The target is a DnaB helicase-like protein from Morganellaceae.

Target sequence: MNVYDLEMAVISGLLSGGATPDAYDVLAILPDEAFSSVHLRRVYGEIKKQALSSAIIDPFFIADAMGEERGILANLLELAKTPVWRANLKGYAEKVMRYWRVRQVTDLINRYQQELCSDF

Starting binder sequence: MSLVEAARRAETIDGKLAVLREAVERVKESRSEESKEILRQLLSLVLEHVQDDDDEETLDRIAQFLKDFIPELFESSQ

Folding the sequences together gives this model.
């Protein structure tokens, strides 16, 4: 399972499961920046916004808020129907967070190795 | 024993970061190509390591070390 599949599993679990205690646990720990997919990051941000303000996670309300893109509702409904092996939402979120942390360290190291090759 | 081998043999993250800190200090003091190459090799070992099964705390400690100590090397001095 690649990182995009894990990110999709988090989004699918939130959209299909609704505003459960596990959903709020995920929203409390997983920052938007942890998503590498720009699209899934935007969807997650709107999910978090509405869950925290209205205690509802609903693809129709989310699509309405994101409404400048054609086909956004159909995309959200397809994401919600994407099967996940278990309702282990928190486990998927933890793995997404770990991949994000690895990317952060990797980017720092790559930058510093480039700089170490310069004259200074 | 080289700093690279010392880092490989250290059994704790604290030991590995201590070796990395020493390598940073050697670059700060000498600016020699040898000291820079040692640090580059140590950073390559860290990169290989973080793609394995490190926990969140270890990754956070590595990231914080990189942010705190490596940028100092690139500031100019007379």
């Amino acid at each position: 399972m690649n990182v995009y599949d894990l990110e999709m599993a988090v989004i699918s679990g939130l959209l299909s499961g609704g505003a459960t205690p596990d959903a709020y646990d995920v929203l409390a720990i997983l920052p938007d920046e942890a998503f590498s997919s720009v699209h899934l990051r935007r969807v997650y941000g709107e999910i978090k916004k509405q869950a925290l303000s209205s205690a509802i996670i609903d693809p129709f309300f989310i699509a309405d808020a994101m409404g400048e893109e054609r086909g956004i509702l159909a995309n959200l409904l397809e994401l919600a129907k994407t099967p996940v092996w278990r309702a282990n939402l928190k486990g998927y979120a933890e793995k997404v967070m770990r991949y994000w942390r690895v990317r952060q360290v990797t980017d720092l190291i790559n930058r510093y190795q480039q700089e170490l090759c310069s004259d200074f | 024993m080289s700093l690279v081998e010392a880092a490989r043999r250290a059994e704790t993250i604290d030991g590995k970061l201590a070796v990395l800190r020493e390598a940073v200090e050697r670059v700060k003091e000498s600016r020699s190509e040898e000291s820079k190459e040692i640090l580059r090799q140590l950073l390559s070992l860290v990169l290989e390591h973080v793609q394995d099964d490190d926990d969140e705390e270890t990754l956070d400690r590595i990231a914080q070390f990189l942010k705190d100590f490596i940028p100092e090397l690139f500031e100019s001095s007379q």

All structures and outcomes here are computed, and none comes from a binding measurement.

## Mutant 1

E56F and A63E alter helix 4 of the starting binder, where Glu56 forms a salt bridge with target Arg101 and Ala63 grazes target Val105 and Leu108. The pair is predicted to be helpful and becomes the template for further mutations. Phe56 lies against target Glu94, Met97, Arg98 and Arg101, while Glu63 takes up a salt bridge to Arg101. The gain may come from covering more surface while keeping that arginine paired, though neither mutation is tested alone.

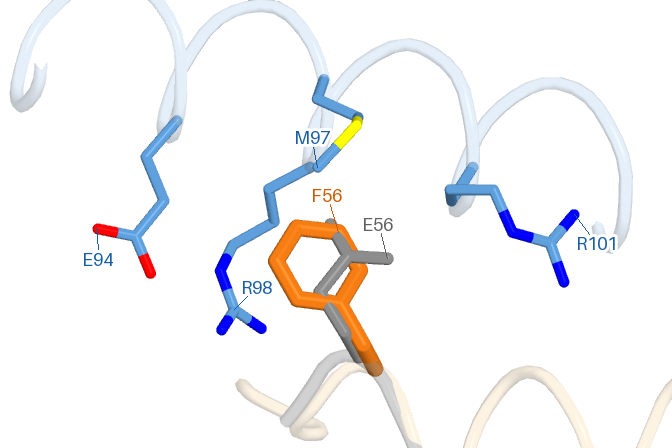
E56F beside target Glu94, Met97, Arg98 and Arg101, with the old side chain gray, the new one orange and target residues blue. Throughout, dashed lines are the polar contacts of just the one model drawn; the discussion ignores those that don't recur across predictions.

## Mutant 2

This mutant combines L47E, F56M, K67Q and L73R. Besides Phe56, these replace Leu47, which rests on target Thr106 and Ile109; Lys67, on Leu108; and Leu73, at the fringe of Leu116 and Phe120. By the model, it is much less likely to bind. Met56 keeps only Met97 and Arg101, Gln67 leaves Leu108, and Arg73 meets Phe120. Glu47 keeps its neighbors but puts a charge against Ile109, a plausible cost.

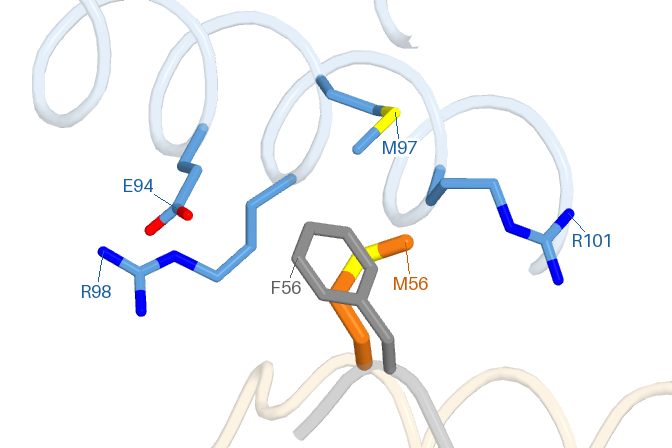
F56M with target Glu94, Met97, Arg98 and Arg101.

## Mutant 3

R31Y and K36Y replace binder residues that touch target Phe120, while F56R and K67V remove the ring near Met97 and the lysine on Leu108. The set is computed to be unfavorable. Tyr31 finds no stable partner, Tyr36 moves to Leu116, and Arg56 and Val67 barely reach the target. Weaker packing at both ends of the site may be responsible.

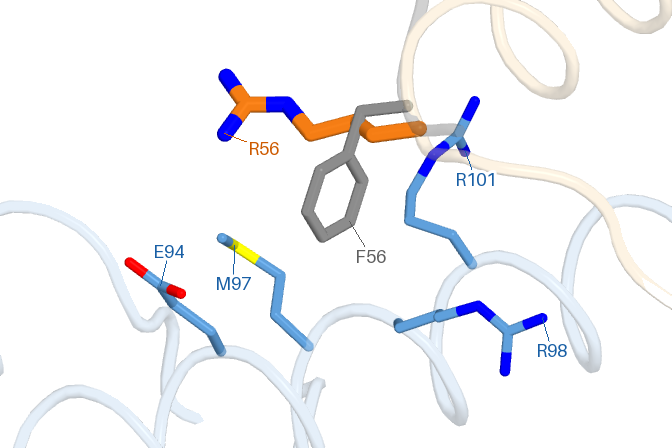
F56R with target Glu94, Met97, Arg98 and Arg101.

## Mutant 4

L43I changes a helix 3 residue lying against target Gln113, and D54E lengthens a loop residue whose backbone hydrogen-bonds to target Arg98. These conservative mutations are predicted to be very harmful. Both keep their partners, and Ile43 adds Ile109, but binder Val27, Arg31 and Lys36 all lose Phe120. Branching close to the backbone at position 43 might disturb how the helices sit.

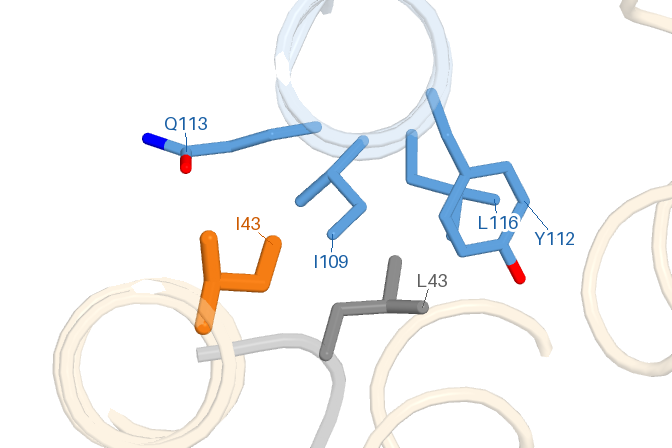
L43I with target Ile109, Tyr112, Gln113 and Leu116.

## Mutant 5

The mutations are R40H, S44N, E63D and L66I. In the template, Arg40 contacts target Gln113, Leu116 and Cys117, Ser44 hydrogen-bonds to Gln113, Glu63 pairs with Arg101, and Leu66 sits on Leu108, Ile109 and Tyr112. The model makes this mutant less likely to bind. Asn44 and Ile66 keep their partners, but His40 retains only Gln113 and Asp63 loses the salt bridge. Both of those side chains may simply be too short.

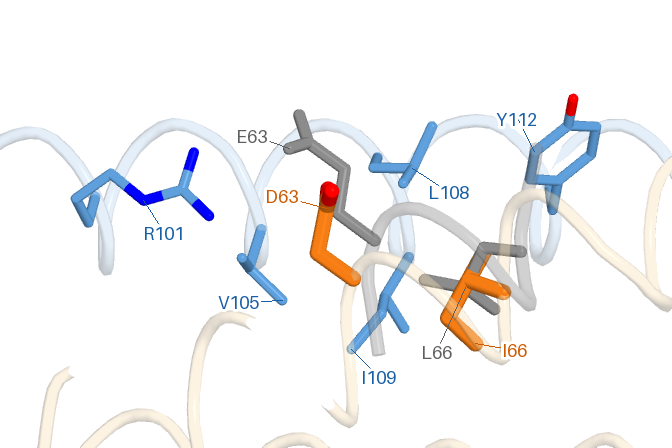
L66I and E63D with target Arg101, Val105, Leu108, Ile109 and Tyr112.

## Mutant 6

K36R alters a binder contact with target Phe120, and D53S a loop residue just touching target Arg98. The pair is predicted to be harmless but brings no gain, so the template stays. Arg36 keeps Phe120 and adds a hydrogen bond to the Leu116 backbone. Ser53 takes over the backbone hydrogen bond to Arg98 from binder Asp54, apparently an even exchange.

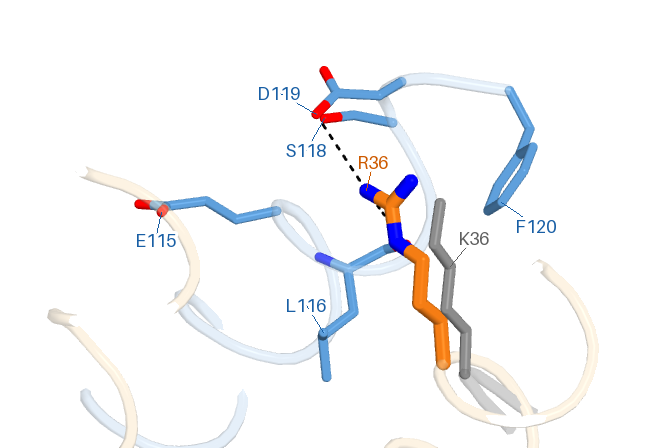
K36R with target Glu115, Leu116, Ser118, Asp119 and Phe120.

## Mutant 7

V50Y, D53E and F56W enlarge binder residues near target Arg98, with Val50 resting on Val102 and Val105. F74M replaces a ring that meets Glu115, Leu116 and Phe120. The combination is computed to be strongly unfavorable. Tyr50 and Glu53 make backbone hydrogen bonds to Arg98, but Trp56 loses Met97, and Met74 gives up Leu116 and Phe120 while gaining Tyr112. The larger side chains may fit poorly despite the new bonds.

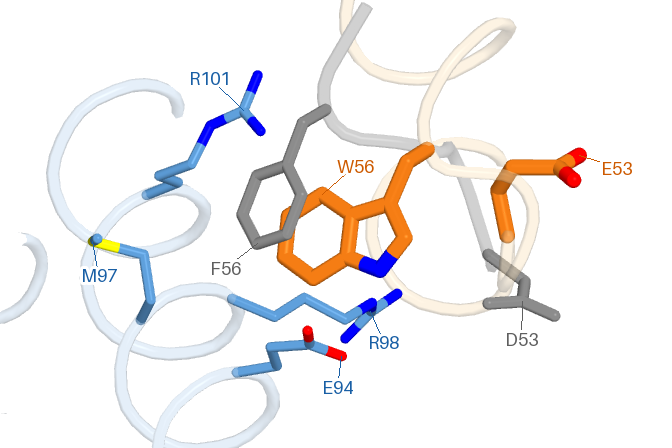
F56W and D53E with target Glu94, Met97, Arg98 and Arg101.

## Mutant 8

V50I and L59K change the binder's contacts with target Val102, F56E restores the original glutamate, and P71E replaces a proline on target Tyr112. Binding becomes far less likely, by the model. Glu56 and Glu71 form salt bridges with target Arg98 and Arg111, respectively, while Ile50 keeps only Val105 and Lys59 lies on Val102. The new ion pairs probably cannot offset lost nonpolar packing and a charge placed against valine.

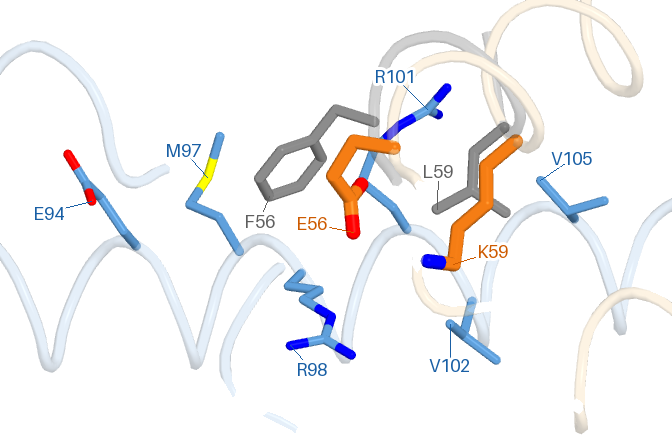
F56E and L59K with target Glu94, Met97, Arg98, Arg101, Val102 and Val105.

## Mutant 9

Here V46A, K67E, I70V and L73F come together. Binder Val46 skims target Ile109, Lys67 meets Leu108, Ile70 meets Tyr112, and Leu73 borders Leu116 and Phe120. The predicted effect is very harmful. Val70 keeps Tyr112, the other new residues make only glancing contact, and binder Arg40 loses Leu116 and Cys117. Smaller side chains at 46 and 70 might loosen the binder's core, but the contacts alone do not explain so large a drop.

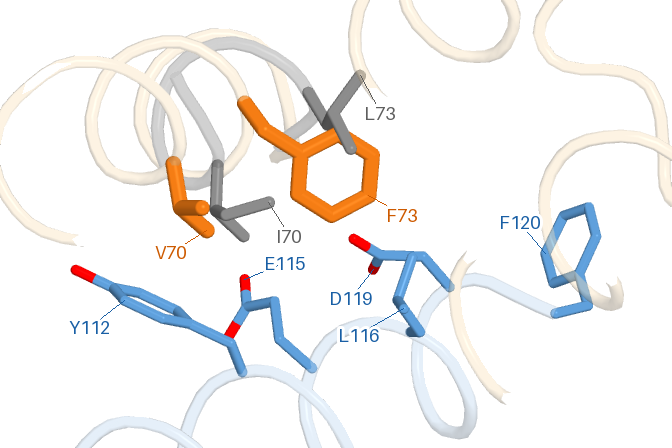
L73F and I70V with target Tyr112, Glu115, Leu116, Asp119 and Phe120.

## Mutant 10

R40I and F74L replace two binder residues flanking target Leu116; Arg40 also hydrogen-bonds to its backbone. The mutant is computed to be neutral, and the template is retained. Ile40 loses that bond yet packs against Gln113, Leu116 and Cys117, while Leu74 keeps Glu115 and Phe120. Nonpolar contact seems able to stand in for the arginine's hydrogen bond.

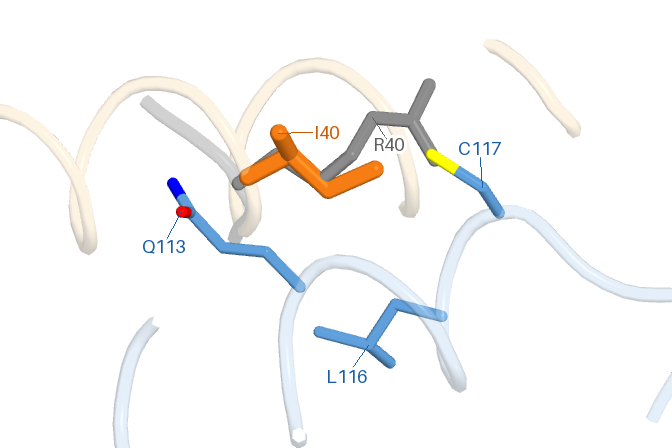
R40I with target Gln113, Leu116 and Cys117.

## Mutant 11

I70T and L73T put threonine where binder Ile70 rests on target Tyr112 and Leu73 grazes Leu116 and Phe120. Together they are predicted to be harmful. Thr70 hardly reaches Tyr112, Thr73 has no lasting contact, and binder Arg40 lets go of Leu116. Small polar side chains appear to cover this hydrophobic patch poorly.

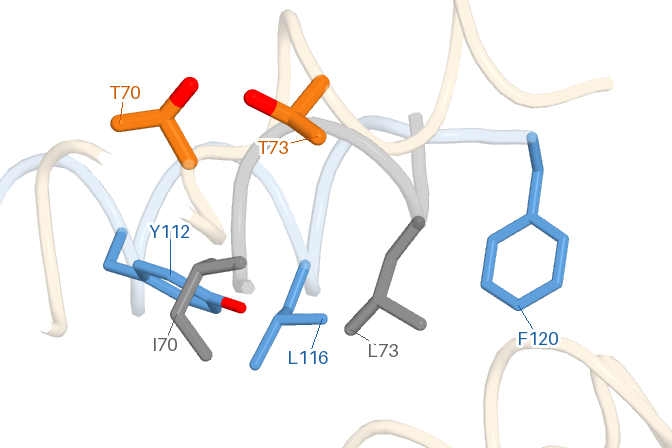
I70T and L73T with target Tyr112, Leu116 and Phe120.

## Mutant 12

L59H and I70L change the binder residues lying on target Val102 and Tyr112, respectively. The result is less likely to bind, by the model. Leu70 keeps Tyr112, although binder Leu66 loses it, and His59 only brushes Arg101, Val102 and Val105. A polar ring may suit these valines poorly, and a new salt bridge from binder Asp54 to Arg98 does not compensate.

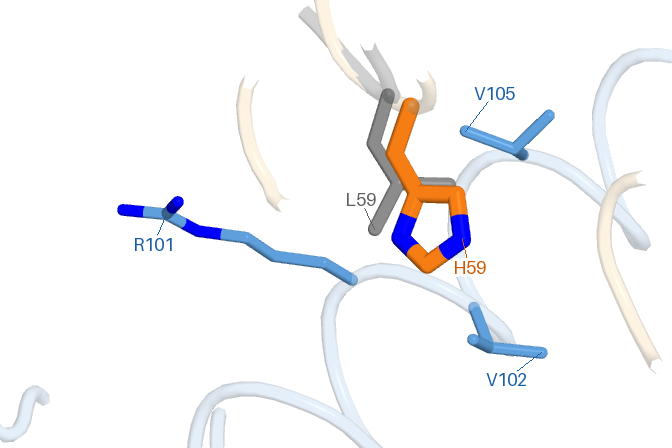
L59H with target Arg101, Val102 and Val105.

## Mutant 13

F56P removes the binder ring spanning target Glu94, Met97, Arg98 and Arg101, and I70M alters the contact with Tyr112. The pair is predicted to be harmless, with no advantage, and is not adopted. Pro56 touches only Arg98, but Met70 reaches Leu116 as well as Tyr112, and binder Asp54 pairs with Arg98. Those gains may offset the loss, or proline may suit the start of helix 4. Phe56 is thus dispensable in this combination.

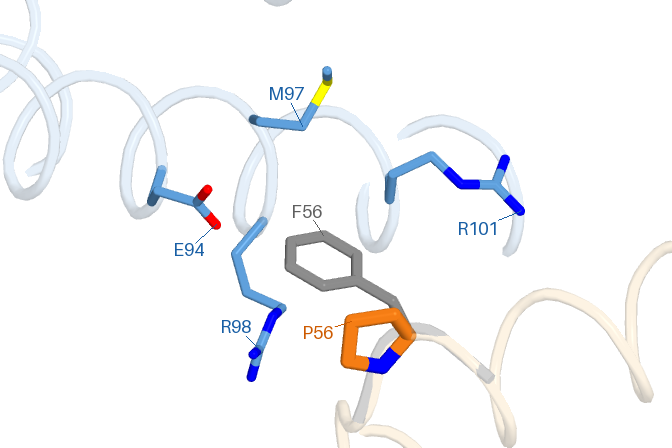
F56P with target Glu94, Met97, Arg98 and Arg101.

## Mutant 14

This mutant carries Q51G, L59M, L66F and F74V. Binder Gln51 skims target Val102 and Thr106, Leu59 meets Val102, Leu66 sits on Leu108, Ile109 and Tyr112, and Phe74 on Glu115, Leu116 and Phe120. It is computed to be unfavorable. Met59 broadens its contacts and Phe66 keeps the leucine's partners, but Gly51 has none and Val74 touches only Tyr112. Lost coverage of Phe120, or a helix weakened by glycine, could explain the decline.

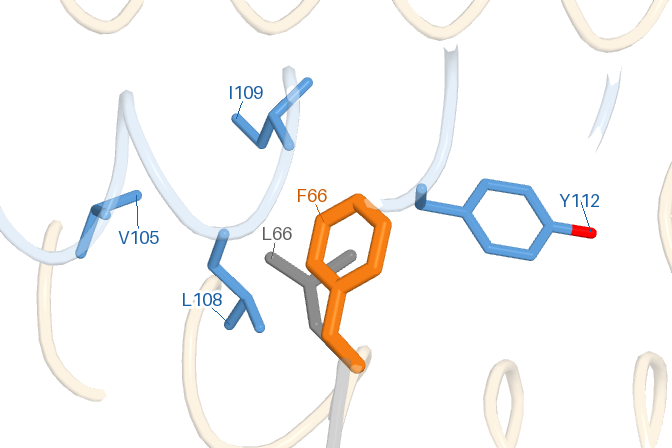
L66F with target Val105, Leu108, Ile109 and Tyr112.

## Mutant 15

K36H and D54R alter the binder's contacts with target Phe120 and Arg98, while L66V and K67M alter the residues over Leu108. The model rates binding as less likely. Arg54 adds packing against Tyr99 and Val102, and Met67 keeps Leu108. However, Val66 no longer reaches Ile109, and binder positions 27, 31, 36 and 74 all lose Phe120. These gaps in nonpolar packing are a likely cause.

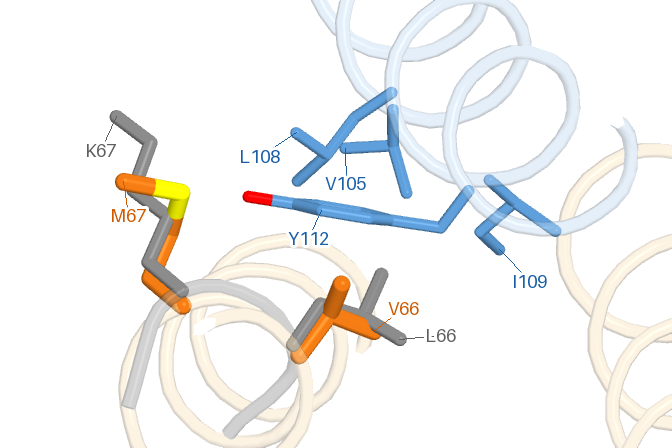
L66V and K67M with target Val105, Leu108, Ile109 and Tyr112.

## Mutant 16

The mutations are R31K, D55S, I70M and L73V. Binder Arg31 touches target Phe120 and Ile70 touches Tyr112, while Asp55 grazes Arg98 and Leu73 grazes Leu116 and Phe120. The set is predicted to be helpful and becomes the new template. Lys31, Ser55 and Met70 keep their partners, and Val73 now packs against Phe120. Binder Leu59 and Ile62 also settle onto Val105, although Lys67 and Pro71 lose their contacts. Helix 4 may be seated better, but no single mutation can be credited.

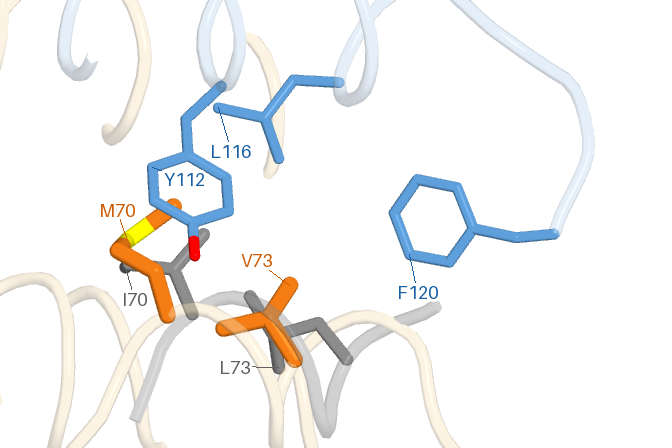
I70M and L73V with target Tyr112, Leu116 and Phe120.

## Mutant 17

F56M and I62F are made in the new template, where Phe56 spans target Glu94, Met97, Arg98 and Arg101, and Ile62 rests on Val105. The pair is computed to be unfavorable. Met56 keeps only Arg98, and Phe62 adds Ile109. The binder shifts, and its Val27, Lys31 and Lys36 lose Phe120, perhaps because the larger ring at 62 displaces the helices.

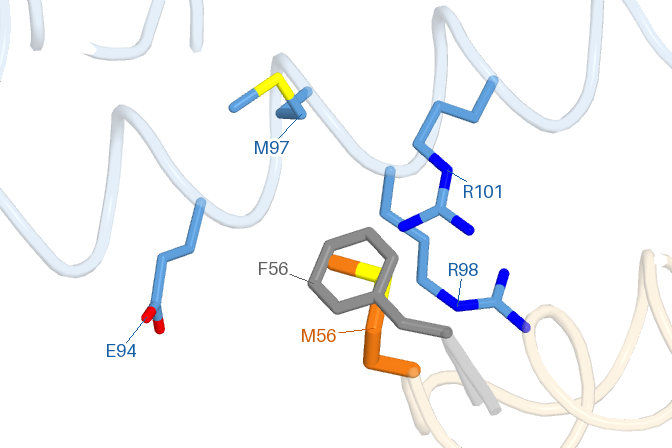
F56M with target Glu94, Met97, Arg98 and Arg101.

## Final design

The best design is mutant 16, which carries E56F and A63E together with R31K, D55S, I70M and L73V. By the model, it is far more likely to bind than the starting binder, and its interface is predicted with confidence.

Final sequence: MSLVEAARRAETIDGKLAVLREAVERVKESKSEESKEILRQLLSLVLEHVQDDDSFETLDRIEQFLKDFMPEVFESSQ

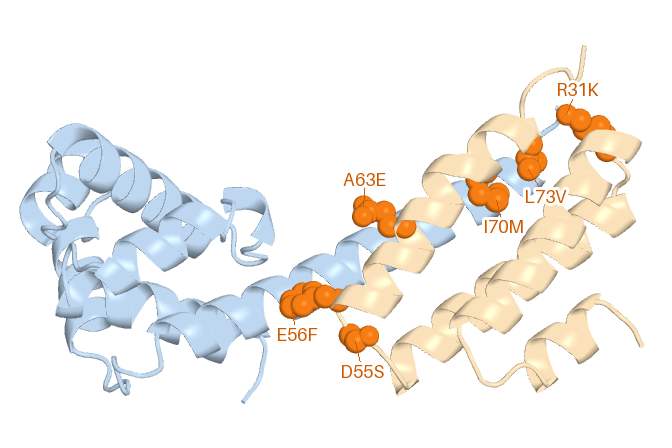
The final complex, with the target pale blue, the binder pale orange and side chains that differ from the start as orange spheres.

## What the target wants

The predictions favor a binder whose helices 3 and 4 cover the target from Glu94 to Leu116 and gather around its terminal Phe120. Since every mutant combines mutations, the preferences at single positions are inferences.

At the Arg98 and Arg101 end, the favored arrangement is Phe56 for broad packing, with Asp60 and Glu63 pairing with Arg101. Proline at 56 is tolerated alongside Met70, whereas Met, Arg, Trp and Glu appear there only in poorer designs.

In the middle, target Val102, Val105, Leu108 and Ile109 favor medium-sized aliphatic partners: binder Leu47, Val50, Leu59, Ile62 and Leu66. Binder Leu43 and Ser44 meet Gln113, by packing and a hydrogen bond respectively.

At the far end, target Tyr112, Leu116 and Phe120 favor nonpolar cover from binder Val27, Leu39, Met70, Val73 and Phe74, helped by the long side chains of Lys31, Lys36 and Arg40. Arg36 is tolerated, as is Ile40 together with Leu74.

The predictions argue against charged or polar groups at 47, 59 and 70, larger rings at 50, 62 and 66, and changes that uncover Phe120. Added salt bridges or hydrogen bonds do not appear to make up for poorly fitted packing.